Recognition of a Burkholderiales zinc-binding protein by a nanobody

The nanobody covers a surface of the Burkholderiales zinc-binding protein formed by helices and neighbouring loops. The helices present arginines, a tryptophan and a patch of leucines, while the loops offer polar side chains and exposed backbone.

Target sequence: MVYACSGCSSVAQLANAFAVRLDRSGQAEMSCISGVGGRVPALTRIAQSGRPILAIDGCQLACVKACLEGVGVVASRHLVLNRIGATKRQHGECTEAEEAATWQSIRLALSEILLVPESMAGN

Starting binder sequence: EVQLVESGGGLVQPGGSLTLSCAASGFISSFSLTAWYRQAPGKKRELVAFIARDGEPAYMDSVKGRFTISRDNAKNSVYLQMNSLRAEDTAVYYCAAVRVRTNYQSWGQGTLVTVSS

Folding the sequences together gives this model.
Amino acid sequence: MVYACSGCSSVAQLANAFAVRLDRSGQAEMSCISGVGGRVPALTRIAQSGRPILAIDGCQLACVKACLEGVGVVASRHLVLNRIGATKRQHGECTEAEEAATWQSIRLALSEILLVPESMAGN
Amino acid sequence: EVQLVESGGGLVQPGGSLTLSCAASGFISSFSLTAWYRQAPGKKRELVAFIARDGEPAYMDSVKGRFTISRDNAKNSVYLQMNSLRAEDTAVYYCAAVRVRTNYQSWGQGTLVTVSS
């Protein structure tokens, strides 16, 4: 599962764009963070399913993390874009270079949560 | 349900090349990601490369530019072309595939690659 920030800032919109890109490329399944924050039963149940979760926040406010914690869920990996190469700009957008670099960080973080440790494969 | 079998491992000199193959007993195209991992003696298993269903590859920094992952859906196989091999590439290489919606994983048994003079 991937959950992304959808706030108004440049980094929040980039987080949302990355989640959409992962979903459309088949690398992850995007779900609705607003439904988790609003405690919608079906969407909360999906978040609580035990599937690996990649949480993408734009900035330190960490709204995605907070929504998941509100239903007792800790993401398998949590990324904050303005801490891994994207700069939050009051008068601009993220650069193409920042987008490309942070996209690679997102893909590598995804791979880290998809592996089931060998001890679990044995029961 | 789906079995993965690696082949192509062996002993090679530094600077040499090898091609690893991973054959699937089922439809490889049903997986969201297919990946190569490796485990050196005394170390944790680490990601090497993966390829998404849409064909977009990703690589860890230590192998970028030297290794190439590819997939052939008609042959139900995934490949790892390894060039410019170094001693630190010595490991057991594992093929893995994941269906993200169901969190279903399949792992191969591994193939040993030894890079030594």

All contacts and outcomes here are computed from predicted structures of the interface, not measured. Numbering runs sequentially along each chain and follows no antibody scheme. Each candidate carries swaps in the binder and is compared with the parent, the best design so far.

1. The candidate with p.Leu33Arg in CDR1 and p.Val98Ile in CDR3 scores far below the parent. In the parent, Leu33 rests against target Gln27 and Val98 against target Leu114. The candidate cannot be placed reliably, so its contacts are unknown. A long, charged arginine may fit poorly in the leucine's space, but neither swap is tested alone.

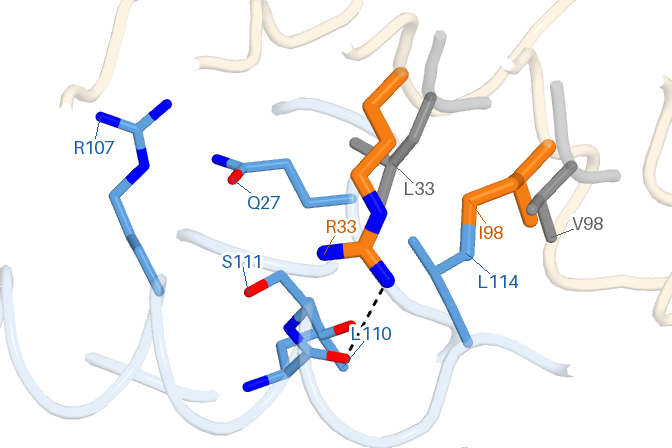
The swaps p.Leu33Arg and p.Val98Ile, with old side chains in gray, new ones in orange and target residues, including Gln27 and Leu114, in blue. Throughout, dashed lines are the polar contacts of just the one model drawn; the text counts only contacts that most of the models share.

2. Combining p.Glu56Arg in CDR2 with p.Arg101Asp in CDR3 makes binding far less likely, by the model. The parent's Glu56 forms salt bridges with target Arg21 and Arg107 and a hydrogen bond with target Trp103, whereas its Arg101 only grazes the surface. No dependable pose emerges, plausibly because position 56 now brings positive charge to a positive site.

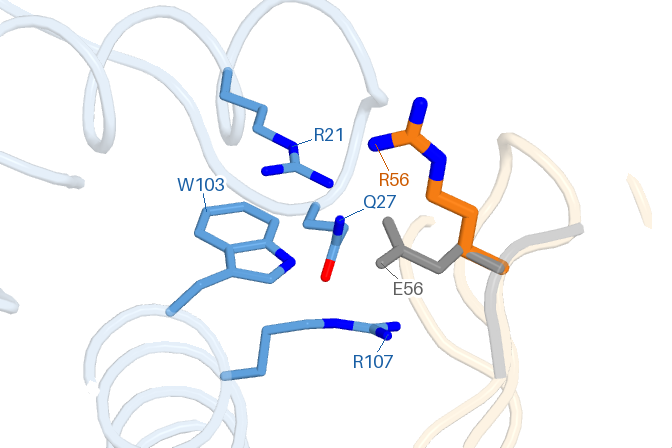
The swap p.Glu56Arg, laid onto the parent's pose beside target Arg21, Trp103 and Arg107.

3. With p.Arg53His and p.Glu56Tyr, both in CDR2, the candidate ranks far lower. Binder Arg53 hardly reaches target Ser25, so the lost glutamate is the likelier cause: a neutral tyrosine cannot form salt bridges with the target's arginines. The new arrangement is uncertain.

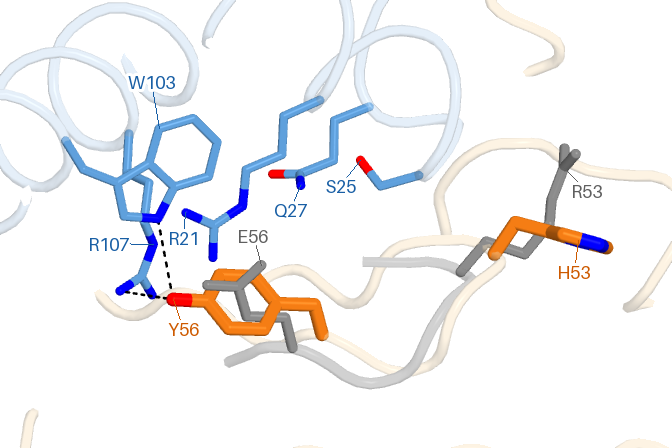
The swaps p.Glu56Tyr and p.Arg53His near target Arg21, Ser25, Trp103 and Arg107.

4. The pairing of p.Ser32Gly in CDR1 and p.Pro57Leu in CDR2 underperforms in silico. The parent's Ser32 brushes target Gly26, and its Pro57 backbone hydrogen-bonds to target Arg107. Both swaps allow more backbone freedom and may loosen the loops, although there is no trustworthy pose to confirm this.

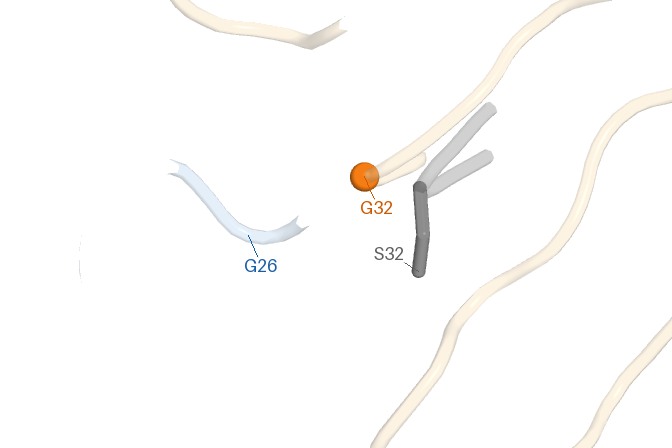
The swap p.Ser32Gly beside target Gly26.

5. A candidate carrying p.Phe50Gln in CDR2, with p.Arg101Tyr and p.Gln105Tyr in CDR3, scores below the parent. Before the swaps, binder Phe50 lies against target Arg107 and Ser111, and binder Gln105 hydrogen-bonds to the backbone of target Val116. Losing the ring or that bond could matter, but the new contacts are unresolved.

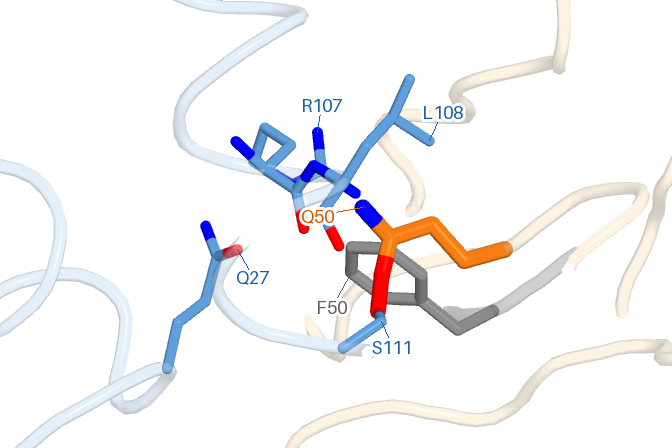
The swap p.Phe50Gln near target Arg107, Leu108 and Ser111.

6. With p.Ile28Thr and p.Phe31Tyr in CDR1 and p.Val98Ile in CDR3, the candidate ranks higher and becomes the parent. Where Val98 meets target Leu114, the larger Ile98 meets target Leu115, which binder Leu47 and Phe50 now also touch. Binder Pro57 loses its backbone bond to target Arg107, and positions 28 and 31 make no steady contact before or after. Better nonpolar packing around the leucine may explain the gain, though no swap is isolated.

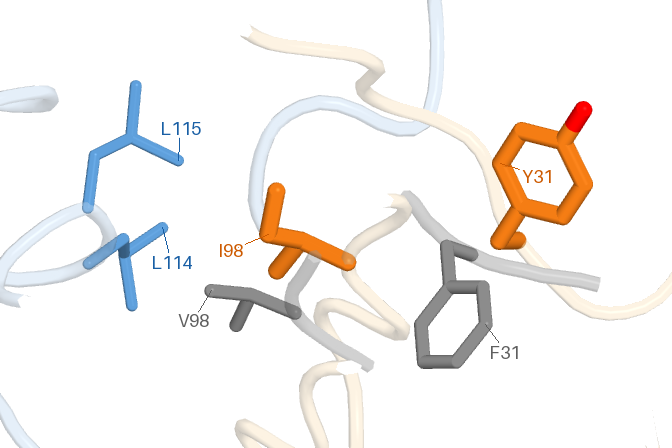
The swaps p.Val98Ile and p.Phe31Tyr, with target Leu114 and Leu115.

7. Adding p.Arg99Leu and p.Asn103Gln in CDR3 yields a candidate that scores far above the parent and replaces it. Local contacts do not explain this: position 99 has no lasting contact in either design, and Gln103 lies against target Pro52 as the asparagine does. Elsewhere, binder Tyr31 now hydrogen-bonds to target Asp23 and settles against it and target Gly26, while binder Ser32 gives up some contact with that glycine. The swaps may act indirectly, by changing how the loops sit.

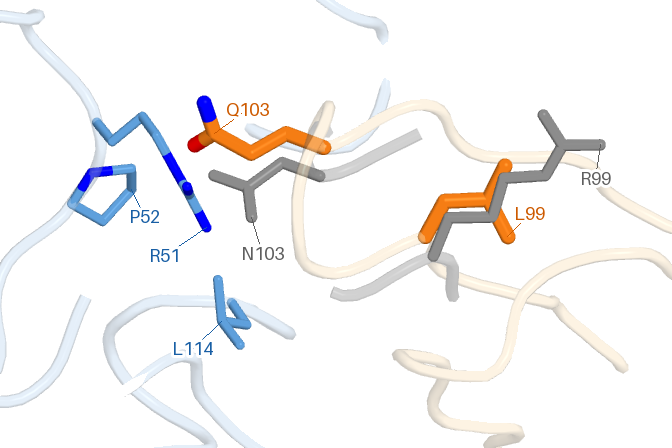
The swaps p.Asn103Gln and p.Arg99Leu, with target Arg51, Pro52 and Leu114.

8. The swaps p.Tyr31Ser, p.Pro57Ala and p.Ile98Ser, one in each CDR, leave the candidate far less likely to bind, by the model. The parent's Tyr31 spreads across target Asp23, Gly26, Ala28 and Glu29, and its Ile98 covers target Leu115, while Pro57 is marginal. Small, polar serines probably fill neither larger residue's place, though the pose is undetermined.

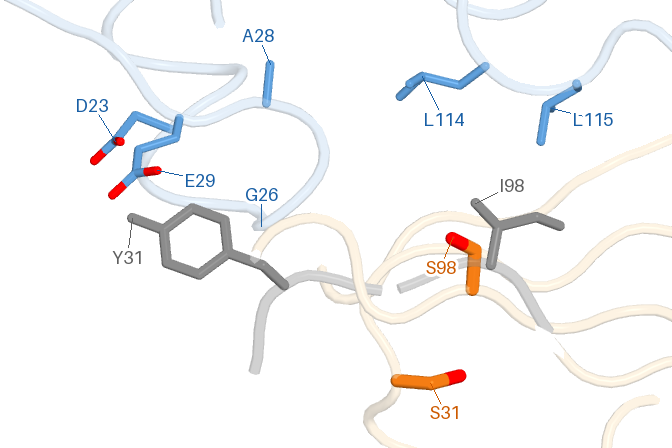
The swaps p.Tyr31Ser and p.Ile98Ser, laid onto the parent's pose with target Asp23, Gly26, Glu29 and Leu115.

9. The candidate with p.Tyr31Phe in CDR1 and p.Ile98Val and p.Tyr104Glu in CDR3 ranks lower. In a shifted pose, Val98 touches target Leu114 and Leu115, and position 104 still has no steady partner. Phe31 lacks the hydroxyl for bonding to target Asp23 and loses the ring contacts too. This suggests that the hydroxyl seats the ring, though the other swaps may contribute.

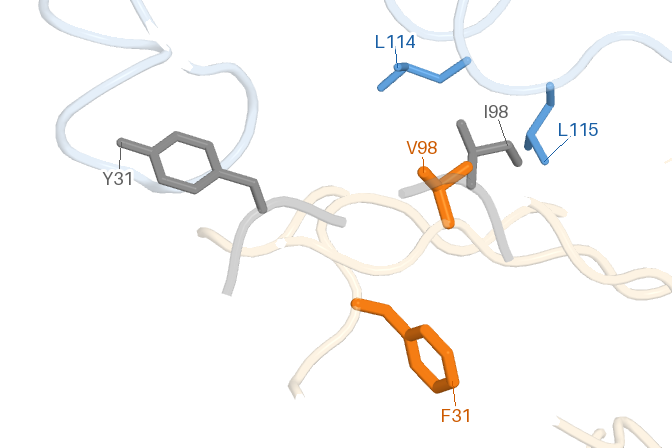
The swaps p.Tyr31Phe and p.Ile98Val with target Leu114 and Leu115, the parent laid onto the new pose.

10. Together, p.Phe50Asp and p.Glu56Ile in CDR2 greatly underperform in silico. Asp50 trades the ring's packing for a salt bridge to target Arg107 and a hydrogen bond to target Ser111. Of the glutamate's contacts, Ile56 keeps only the backbone bond to that arginine. The pose moves, and binder Tyr31 leaves target Asp23. The new charge pair apparently cannot repay these losses.

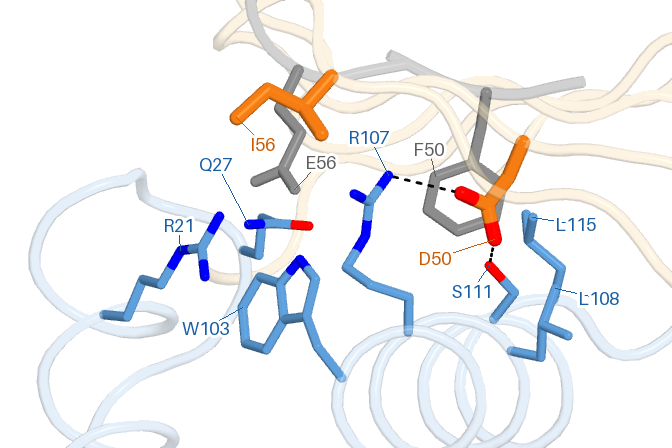
The swaps p.Glu56Ile and p.Phe50Asp near target Arg21, Trp103, Arg107 and Ser111.

11. With p.Leu33Tyr in CDR1 and p.Gln103Gly in CDR3, the candidate scores far below the parent. Binder Leu33 fits against target Gln27 and Leu115, where tyrosine may be too bulky, and glycine removes the side chain that meets target Pro52. Either explanation is tentative without a reliable pose.

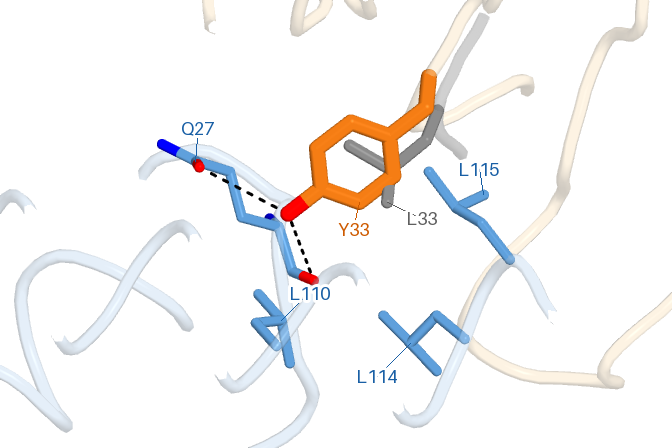
The swap p.Leu33Tyr among target Gln27, Leu110, Leu114 and Leu115.

12. Introducing p.Tyr31Phe and p.Ser32Asn in CDR1 with p.Ala58Gly in CDR2 gives a candidate that ranks far lower. Phe31 again disengages as the pose shifts. Asn32 still bonds to target Gly26, but without serine's backbone-to-backbone pairing, and position 58 stays peripheral. Binder Leu47 and Phe50 come away from target Leu115, so the cost seems spread across the interface.

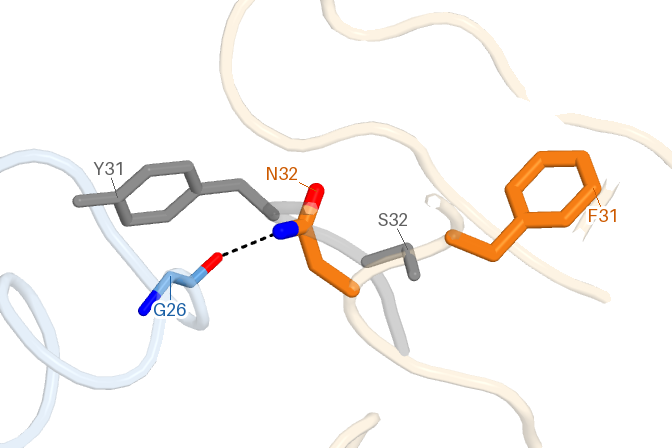
The swaps p.Tyr31Phe and p.Ser32Asn with target Gly26, the parent laid onto the new pose.

13. The model finds a candidate with p.Arg53Pro and p.Pro57Arg in CDR2 and p.Arg101Phe in CDR3 far less likely to bind. In this parent, Arg53 hydrogen-bonds to the backbone of target Arg24, and Arg101 forms a salt bridge with target Glu29. Neither replacement offers that chemistry, and Arg57 may be repelled by target Arg107. The candidate's own contacts cannot be assigned.

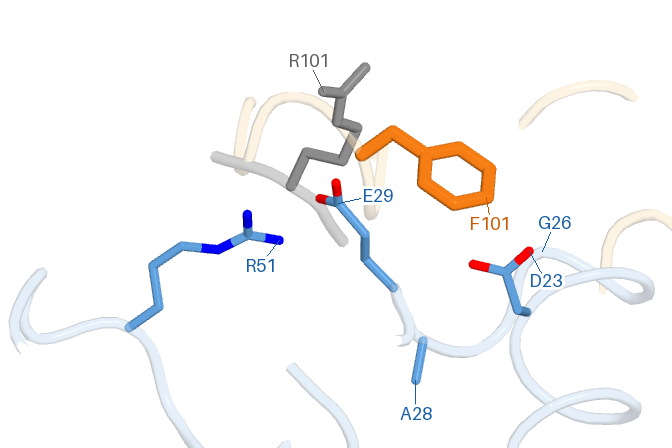
The swap p.Arg101Phe near target Asp23, Glu29 and Arg51.

14. The combination of p.Leu33Arg, p.Ala58Asp and p.Tyr104Glu, spanning all three CDRs, underperforms in silico by a wide margin. Of the original residues, only Leu33 is firmly engaged, against target Gln27 and Leu115. As in the first candidate, arginine here accompanies an unsettled pose, hinting that charge suits this partly nonpolar spot poorly.

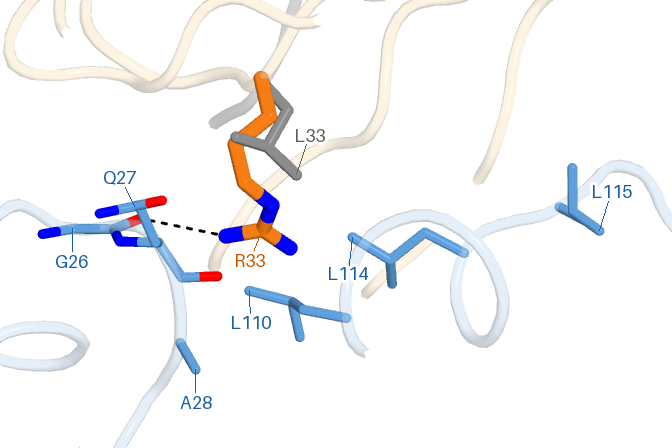
The swap p.Leu33Arg among target Gln27, Leu110, Leu114 and Leu115.

15. Carrying p.Tyr31Ser and p.Ser32Arg in CDR1 and p.Gln103Asn in CDR3, the candidate scores far below the parent. Serine removes the ring lying on target Asp23, and arginine may crowd the backbone pairing with target Gly26. Asn103 reaches target Pro52 in earlier designs, but with no clear pose here, none of the swaps can be cleared.

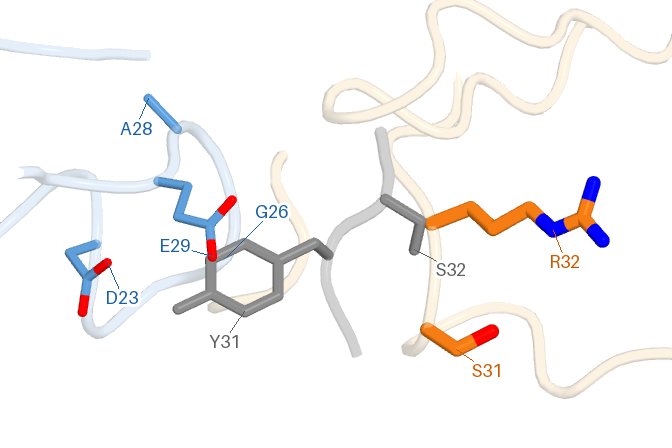
The swaps p.Tyr31Ser and p.Ser32Arg, laid onto the parent's pose with target Asp23, Gly26, Ala28 and Glu29.

16. With p.Ser32Ala in CDR1 and p.Glu56Gln and p.Ala58Tyr in CDR2, the candidate ranks far lower. Gln56 hydrogen-bonds to target Arg107 and Tyr58 leans on it, but the glutamate's salt bridges and its bond to target Trp103 disappear. In the altered pose, Ala32 releases target Gly26 and binder Tyr31 leaves target Asp23. Because glutamine nearly matches glutamate in shape, the lost charge is a likely contributor.

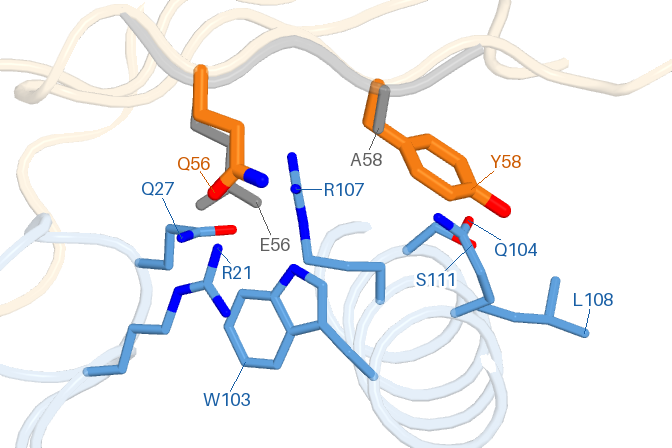
The swaps p.Glu56Gln and p.Ala58Tyr near target Arg21, Trp103 and Arg107.

The best design is candidate 7, which carries p.Ile28Thr, p.Phe31Tyr, p.Val98Ile, p.Arg99Leu and p.Asn103Gln. It ranks far higher than the starting binder, and its interface is predicted with moderate confidence.

Final binder sequence: EVQLVESGGGLVQPGGSLTLSCAASGFTSSYSLTAWYRQAPGKKRELVAFIARDGEPAYMDSVKGRFTISRDNAKNSVYLQMNSLRAEDTAVYYCAAILVRTQYQSWGQGTLVTVSS

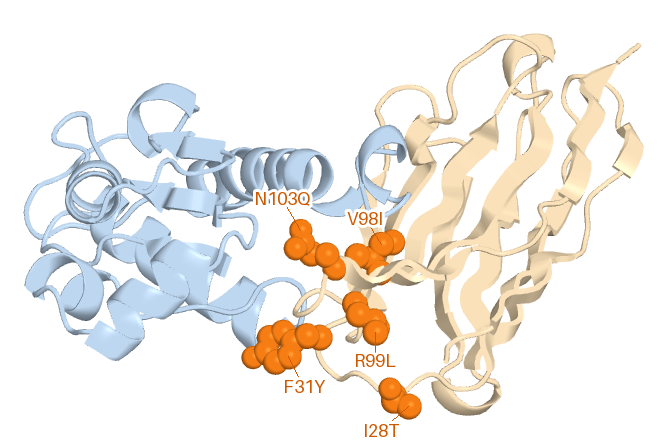
The final complex, with the target in pale blue, the binder in pale orange and side chains that differ from the start as orange spheres.

Every candidate combines swaps, so preferences at single positions are inferences. On the polar part of the site, the predictions favor glutamate at binder position 56, facing target Arg21, Trp103 and Arg107, and tyrosine at 31, bonded to target Asp23. Binder Ser32 and Arg53 support these through bonds to the target's backbone, and binder Arg101 pairs with target Glu29.

Around target Leu114 and Leu115, the predictions favor nonpolar and aromatic side chains: binder Leu33, Tyr37, Leu47, Phe50, Ile98 and Val100. Binder Leu99 and Gln103 are favored together, perhaps for positioning the loops. They disfavor removing the negative charge at 56, dropping the hydroxyl or ring at 31, replacing serine at 32, adding charge or bulk at 33, and putting polar side chains at 50 or 98.